Engineer: The target is 6-carboxy-5,6,7,8-tetrahydropterin synthase: MYTVRKRLEISASHRLSLSYASKCENLHGHNWIVIVWCRSKQLNPDGMVVDFAHVKRMIQEKLDHKNLNEVLSFNPTAENIAKWICDQIPQCFKVMVQESENNIAWYEEDK

The starting minibinder is: SLMSRAELRENLAYLRRTLDFYRSQGDAEMAERAWRAFRHARRLLNLYLRVHAAGGNDDDPAVRRRLVARAEREDAEEDRRRRQ

The two are predicted to dock like this:
């Protein structure tokens, strides 16, 4: 089993839909850190688990310098963003999304 | 989604190669995961092309958001049918 990790930074704004009044319901921005872990039993013909440049393009073209509420179809919590990123990459099994130094979410597939 | 038609075609080609690779290796689990990603990208591209052919603006972010949501619903509906 081969495992690789890719760390990315994105700059994006979001607001959350909550069942109660909160400051998080106002549009605000973060410098997000995203880490994706990918694995495969076999390397592709180029000797890779994934193409790191492709992974970077997929995530940054959708999210970087964006209002996440405009480009995602769901309430953009760090948890929901982590799961969505994982679903975009077949080899991905774990994602970390850090919206700030103290606010970090993880998504891992059940296996 | 802000992905253009050209970017979506590039992603689709990458996912097709990934799918073909795992099928060639007999890795059914990874082939299924690659196929789900490929199916979504293909469905979305087809929706973009239909809007463009009808004279619509598939570069409009609002149109793209609606097409992404539609593709997700159609994928989920297909998954329900496959389980029956």
């Amino acid at each position: 089993m081969y495992t690789v990790r890719k760390r990315l930074e994105i700059s994006a704004s979001h607001r959350l839909s909550l069942s109660y009044a909160s400051k998080c319901e106002n549009l605000h921005g973060h410098n997000w850190i995203v880490i994706v872990w990918c694995r495969s039993k076999q390397l592709n013909p180029d000797g890779m688990v994934v193409d790191f440049a492709h992974v970077k393009r997929m995530i940054q073209e959708k999210l970087d310098h964006k209002n996440l509420n405009e480009v995602l179809s769901f309430n953009p919590t760090a948890e929901n963003i982590a799961k969505w990123i994982c679903d975009q990459i077949p080899q991905c099994f774990k994602v970390m999304v850090q919206e700030s130094e103290n606010n970090i979410a993880w998504y891992e597939e059940d296996k | 989604s802000l992905m253009s038609r050209a970017e979506l075609r590039e992603n689709l080609a990458y996912l097709r190669r990934t799918l073909d690779f795992y099928r060639s290796q007999g890795d059914a689990e990874m082939a299924e995961r690659a196929w789900r990603a490929f199916r979504h990208a293909r469905r979305l591209l087809n929706l973009y092309l239909r809007v463009h052919a009808a004279g619509g603006n598939d570069d409009d972010p609002a149109v793209r958001r609606r097409l992404v949501a539609r593709a997700e619903r159609e994928d989920a509906e297909e998954d329900r049918r496959r389980r029956q």

Analyst: Every structure here is modeled, and every verdict on binding is a prediction from a computed interface score, not a measurement.

Engineer: What does R33K do in the binder's second helix?

Analyst: It ranks about level, so the start remains the working design. Like arginine, lysine hydrogen-bonds to the backbone of target Pro90 and Cys92, rests against Pro90 and forms a salt bridge with Glu109. Either long, positive side chain appears to serve.

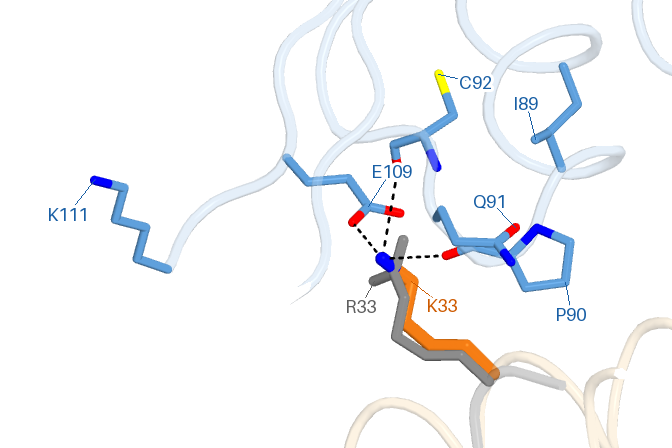
R33K is shown near target Pro90, Cys92 and Glu109, with the old side chain gray, the new one orange and target residues blue. The close-ups each come from a single predicted structure, whose polar contacts are dashed; a bond that most other predictions lack is treated as absent in the text.

Engineer: How about F21L, R33E and R65L, one in each helix?

Analyst: That design ranks far lower and is dropped. Binder Phe21 originally covers target Leu43, Asn44 and Pro45, and binder Arg65 bonds to the backbone of target Glu70, but the variant has no reliable placement. Binder Glu33 may repel target Glu109, though the swaps' effects cannot be separated.

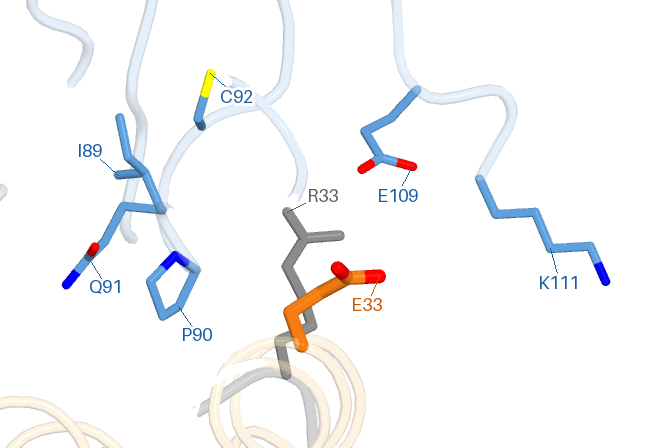
R33E appears beside target Pro90, Cys92, Glu109 and Lys111.

Engineer: And Y22M, in the first helix?

Analyst: It is far inferior by the score. Binder Tyr22 hydrogen-bonds to target Ser40 and Gln91 and lies against Gln91. With methionine, the docking becomes uncertain, plausibly because both ring and hydroxyl are gone. Tyrosine stays.

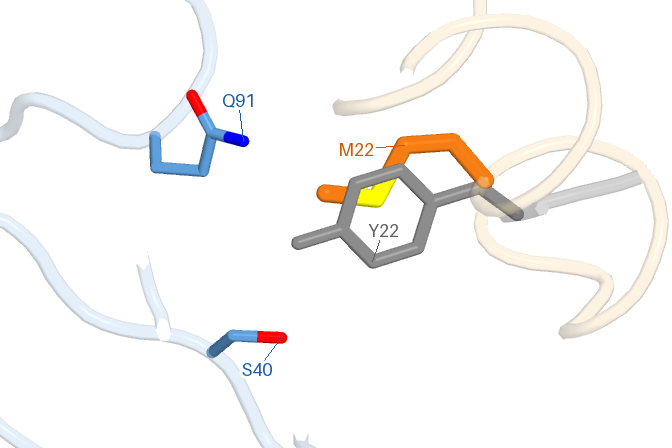
Y22M is drawn with target Ser40 and Gln91.

Engineer: What if M3L, in the opening loop, comes with Y22D and R33K?

Analyst: The combination ranks far below the working design, with no dependable arrangement to inspect. It replaces binder Met3, which touches target Met58 and Lys62, and again removes the tyrosine. Since R33K alone is neutral, suspicion falls on the other swaps, especially Y22D.

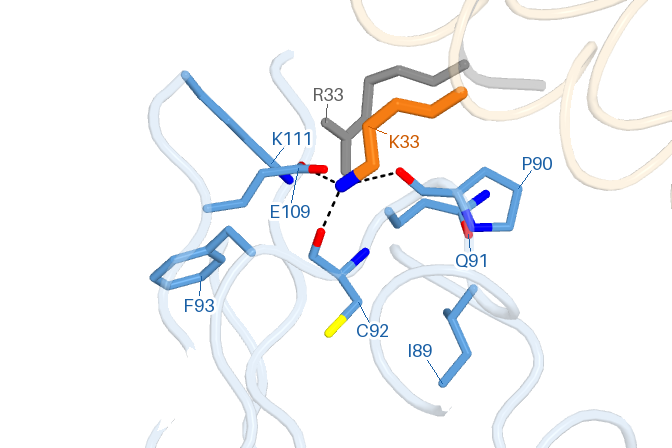
R33K is pictured among target Pro90, Cys92, Phe93 and Glu109.

Engineer: How do N11R and F21I fare in the first helix?

Analyst: This pair ranks higher and becomes the working design. Binder Asn11 contacts target His54 and Met58, whereas the longer Arg11 lies against target Gln88 and hydrogen-bonds to its backbone. Binder Ile21 retains only target Pro45. Elsewhere, binder Leu2 gains a backbone bond to target Val71, binder Glu7 pairs with target Lys62, and binder Tyr14 leaves target Asp51. Neither swap can take the credit alone.

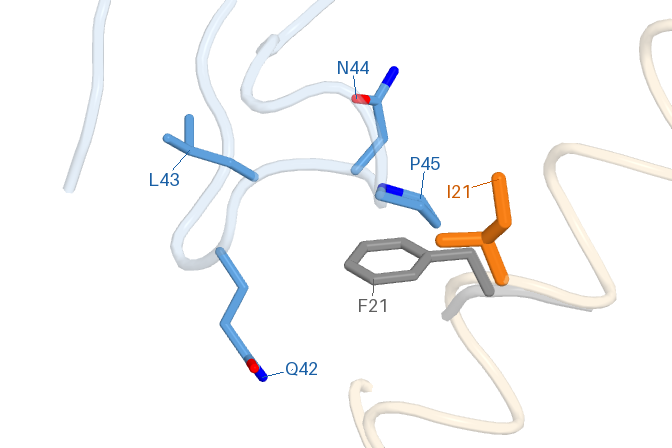
F21I is shown against target Gln42, Leu43, Asn44 and Pro45.

Engineer: What comes of M3Y?

Analyst: It is superior by the score and is carried forward. Binder Met3 now only grazes target Lys62 and Gln88, while tyrosine settles against target Lys62 and Trp84 and hydrogen-bonds to Gln88. A broad ring with a polar tip seems to suit this mixed surface. The backbone of binder Ser1 also gains a bond to target Ser73.

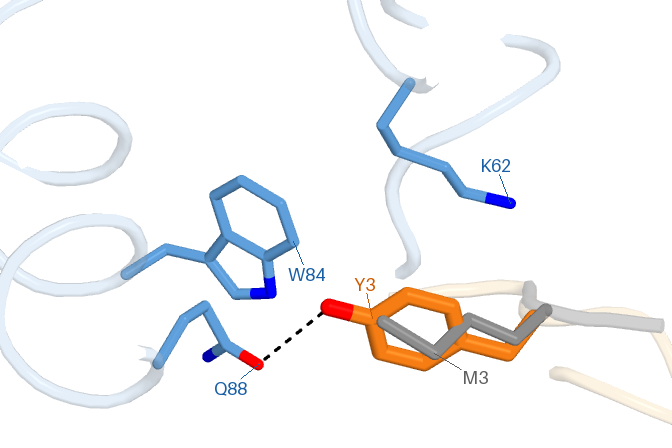
M3Y appears with target Lys62, Trp84 and Gln88.

Engineer: What about Y14L and T18F in the first helix, with A34L in the second?

Analyst: They rank far lower and are discarded. In the working design, binder Tyr14 meets target His54, while binder Ala34 sits against target Pro90 and binder Thr18 just brushes it. Larger side chains might crowd that proline, but the variant cannot be placed well enough to tell.

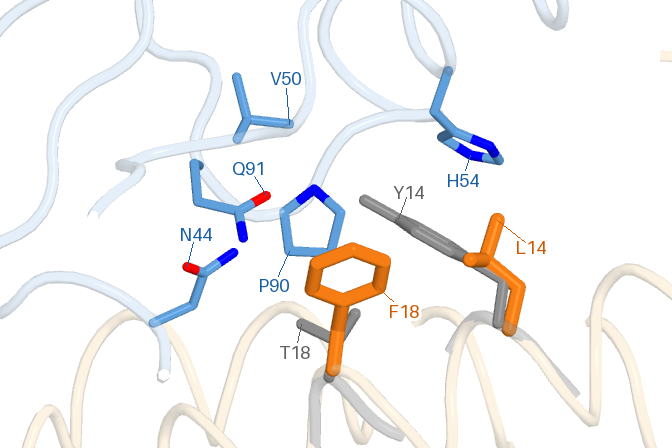
T18F and Y14L are overlaid on the earlier design's pose, near target His54, Pro90 and Gln91.

Engineer: And M30Q, in the second helix?

Analyst: By the score it is far inferior, so methionine stays. Binder Met30 fits against target Pro90 and Gln91, whereas glutamine only skims them and Arg39. Binder Tyr22 also loses its bond to target Ser40. A polar amide is probably a poor substitute for nonpolar packing here.

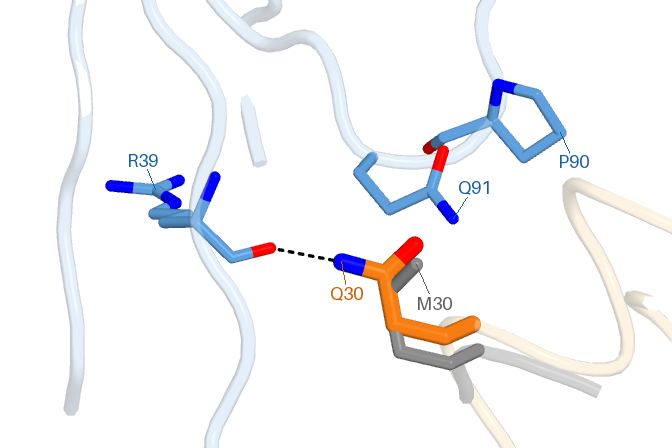
M30Q is drawn beside target Arg39, Pro90 and Gln91.

Engineer: Where does Y3R with R11N land?

Analyst: It ranks lower and is set aside. Binder Arg3 holds none of the tyrosine's contacts, and binder Asn11 trades target Gln88 for His54. The binder shifts, bringing its Glu7 near the like-charged target Glu61. Losing both links to target Gln88 may explain the decline.

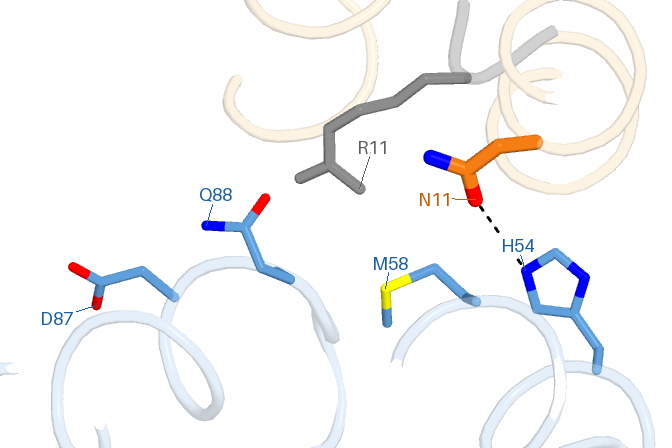
R11N is shown with target His54, Met58, Asp87 and Gln88.

Engineer: How does L2Y do in the opening loop?

Analyst: It is inferior by the score, and leucine remains. Binder Leu2 lies along target Val71, Leu72 and Ser73, with a backbone-to-backbone bond to Val71. Tyrosine touches target Glu70 and Val71 and keeps a backbone bond to Lys62, but loses the one to Val71. The ring may fit less snugly there.

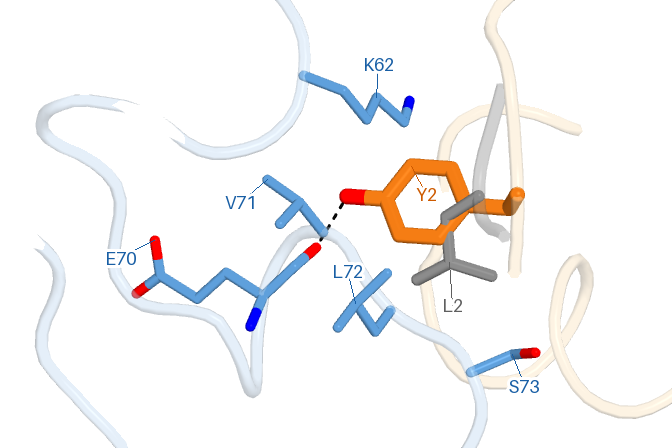
L2Y appears near target Lys62 and the stretch from Glu70 to Ser73.

Engineer: What happens with Y22I?

Analyst: The design ranks lower and is not kept. Isoleucine still touches target Gln91 but cannot make tyrosine's hydrogen bonds to it or to target Ser40. That suggests nonpolar bulk does only part of the job.

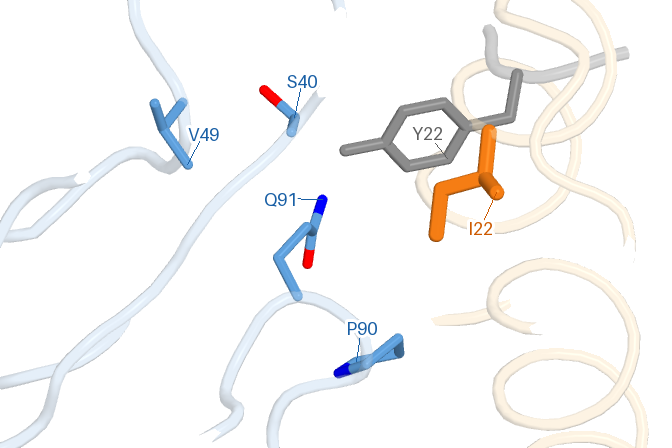
Y22I is pictured with target Ser40, Val49, Pro90 and Gln91.

Engineer: And Y14F and I21A, together with V68L in the third helix?

Analyst: These rank below the working design, which stands. Binder Phe14 keeps target His54 and adds Val50 and Pro90, but binder Ala21 no longer reaches target Pro45, and binder Leu68 has less contact with target Ser73 than valine does. Binder Tyr22 also loses its bond to target Gln91. The losses may outweigh the added packing.

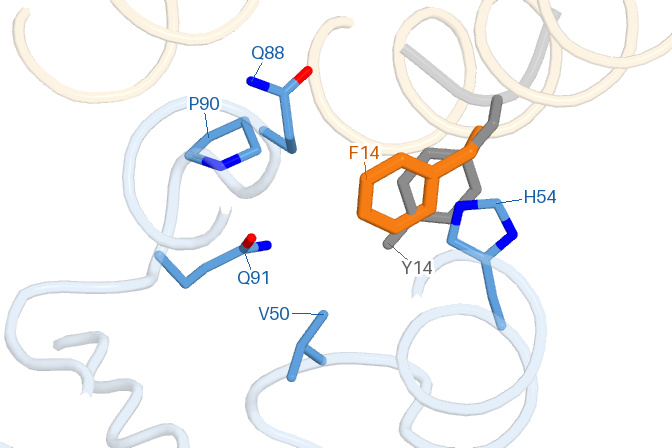
Y14F is shown near target Val50, His54 and Pro90.

Engineer: What do R11S and Y22K give?

Analyst: A far inferior design by the score, so neither is adopted. No trustworthy docking emerges. Serine is probably too short to reach target Gln88 as arginine does, and flexible lysine is unlikely to reproduce tyrosine's fit at target Ser40 and Gln91.

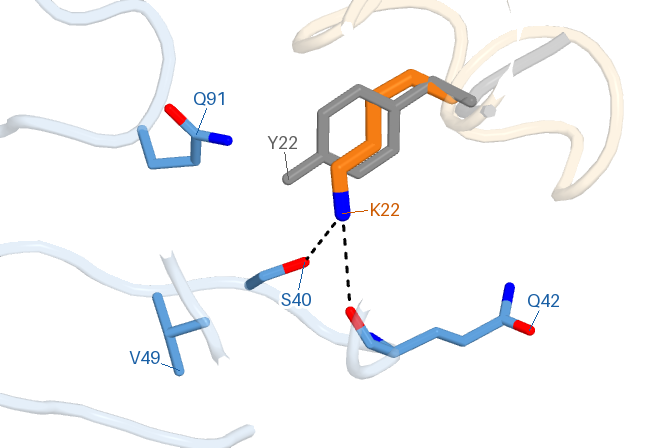
Y22K is drawn with target Ser40, Gln42, Val49 and Gln91.

Engineer: How about I21F, with E29D and A37K in the second helix?

Analyst: This ranks higher, and all three enter the working design. Binder Phe21 extends isoleucine's contact with target Pro45 to Gln42 and Asn44. Where binder Ala37 has no stable partner, lysine lies along target Asp87, Ile89 and Pro90 and bonds to the backbone of Asp87. Binder Asp29 gives up glutamate's faint contact with target Lys41. The ring and the lysine are plausible contributors, though neither is isolated.

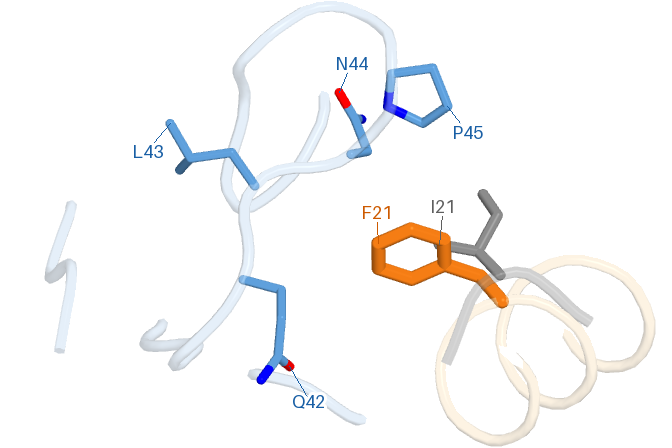
I21F appears against target Gln42, Leu43, Asn44 and Pro45.

Engineer: What is the effect of R33D?

Analyst: It ranks lower, so arginine is retained. Aspartate gains a salt bridge to target Lys111, but loses the bonds to the backbone of target Pro90 and Cys92 and puts negative charge near Glu109. Binder Lys37 also loses its bond to target Asp87. Both reach and charge seem to matter.

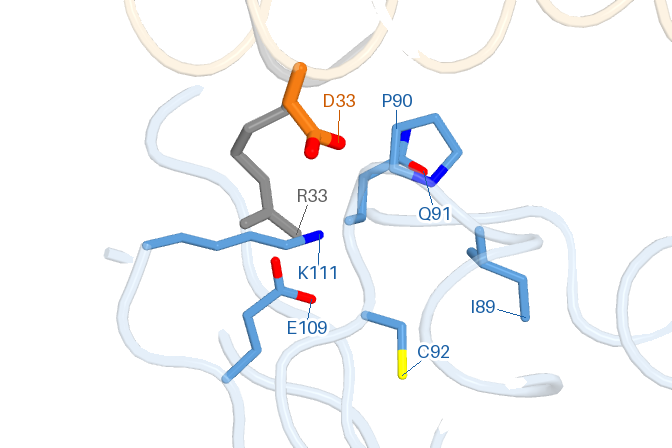
R33D is shown with target Pro90, Cys92, Glu109 and Lys111.

Engineer: And L2E with Y22T?

Analyst: The pair is far inferior by the score and is dropped. Its placement is unresolved, so any cause is an inference. Glutamate brings charge where leucine meets the nonpolar target Val71 and Leu72, and threonine's hydroxyl probably falls short of target Ser40 and Gln91.

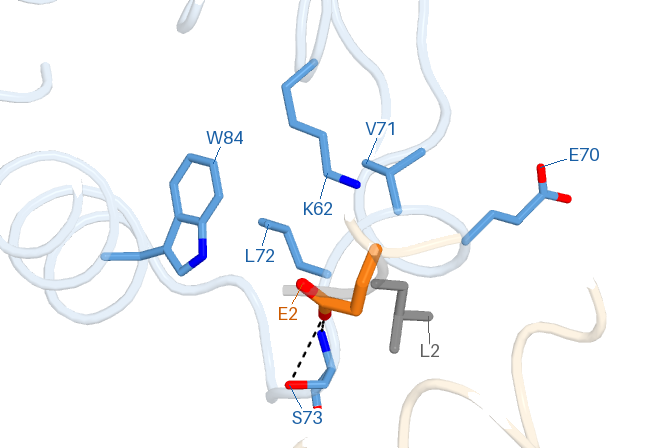
L2E is pictured near target Lys62, Val71, Leu72, Ser73 and Trp84.

Engineer: How does Y14K compare?

Analyst: It ranks far lower, leaving the working design unchanged. Binder Tyr14 rests on target His54 and Pro90, while the lysine variant finds no convincing position. A flexible, charged chain presumably cannot replace the ring's flat surface.

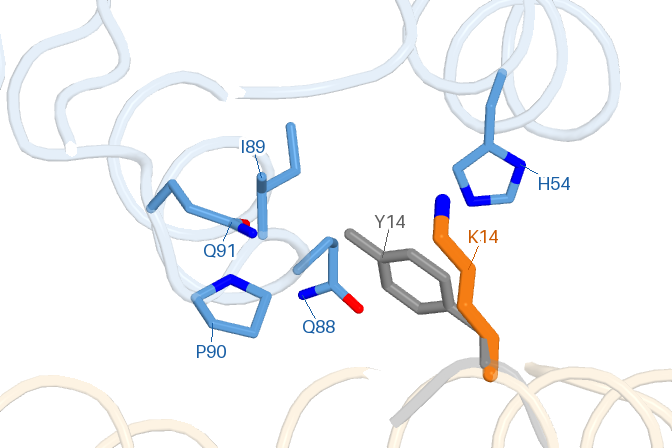
Y14K is overlaid on the earlier design's pose, beside target His54, Gln88 and Pro90.

Engineer: Which design is best overall?

Analyst: The one carrying M3Y, N11R, E29D and A37K, with its original Phe21 restored. It ranks far higher than the start, and its interface is predicted with confidence.

Its sequence is: SLYSRAELRERLAYLRRTLDFYRSQGDADMAERAWRKFRHARRLLNLYLRVHAAGGNDDDPAVRRRLVARAEREDAEEDRRRRQ

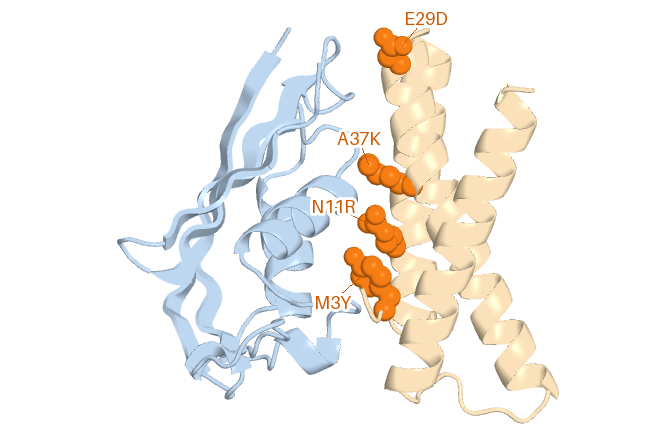
The whole final complex shows the target in pale blue and the binder in pale orange, with side chains that differ from the start as orange spheres.

Engineer: What does this target want from a binder?

Analyst: The predictions favor close packing around target Pro90, supplied by binder Tyr14, Leu15, Thr18, Met30, Ala34 and Lys37. Nearby, they favor binder Tyr22 bonding to target Ser40 and Gln91, and a long positive side chain at binder position 33 facing target Glu109. In the binder's opening loop, they favor leucine at position 2 along target Val71 to Ser73, and tyrosine at position 3 against target Lys62, Trp84 and Gln88.

Binder Arg11 at target Gln88, binder Phe21 over target Pro45 and binder Lys37 at target Asp87 belong to the best design, though their support comes from combined swaps.

The predictions disfavor every tested replacement of binder Tyr22, along with acids at binder position 33, glutamine at 30, lysine at 14 and tyrosine at 2. Added bulk at binder positions 18 and 34 is also suspect, with less certainty.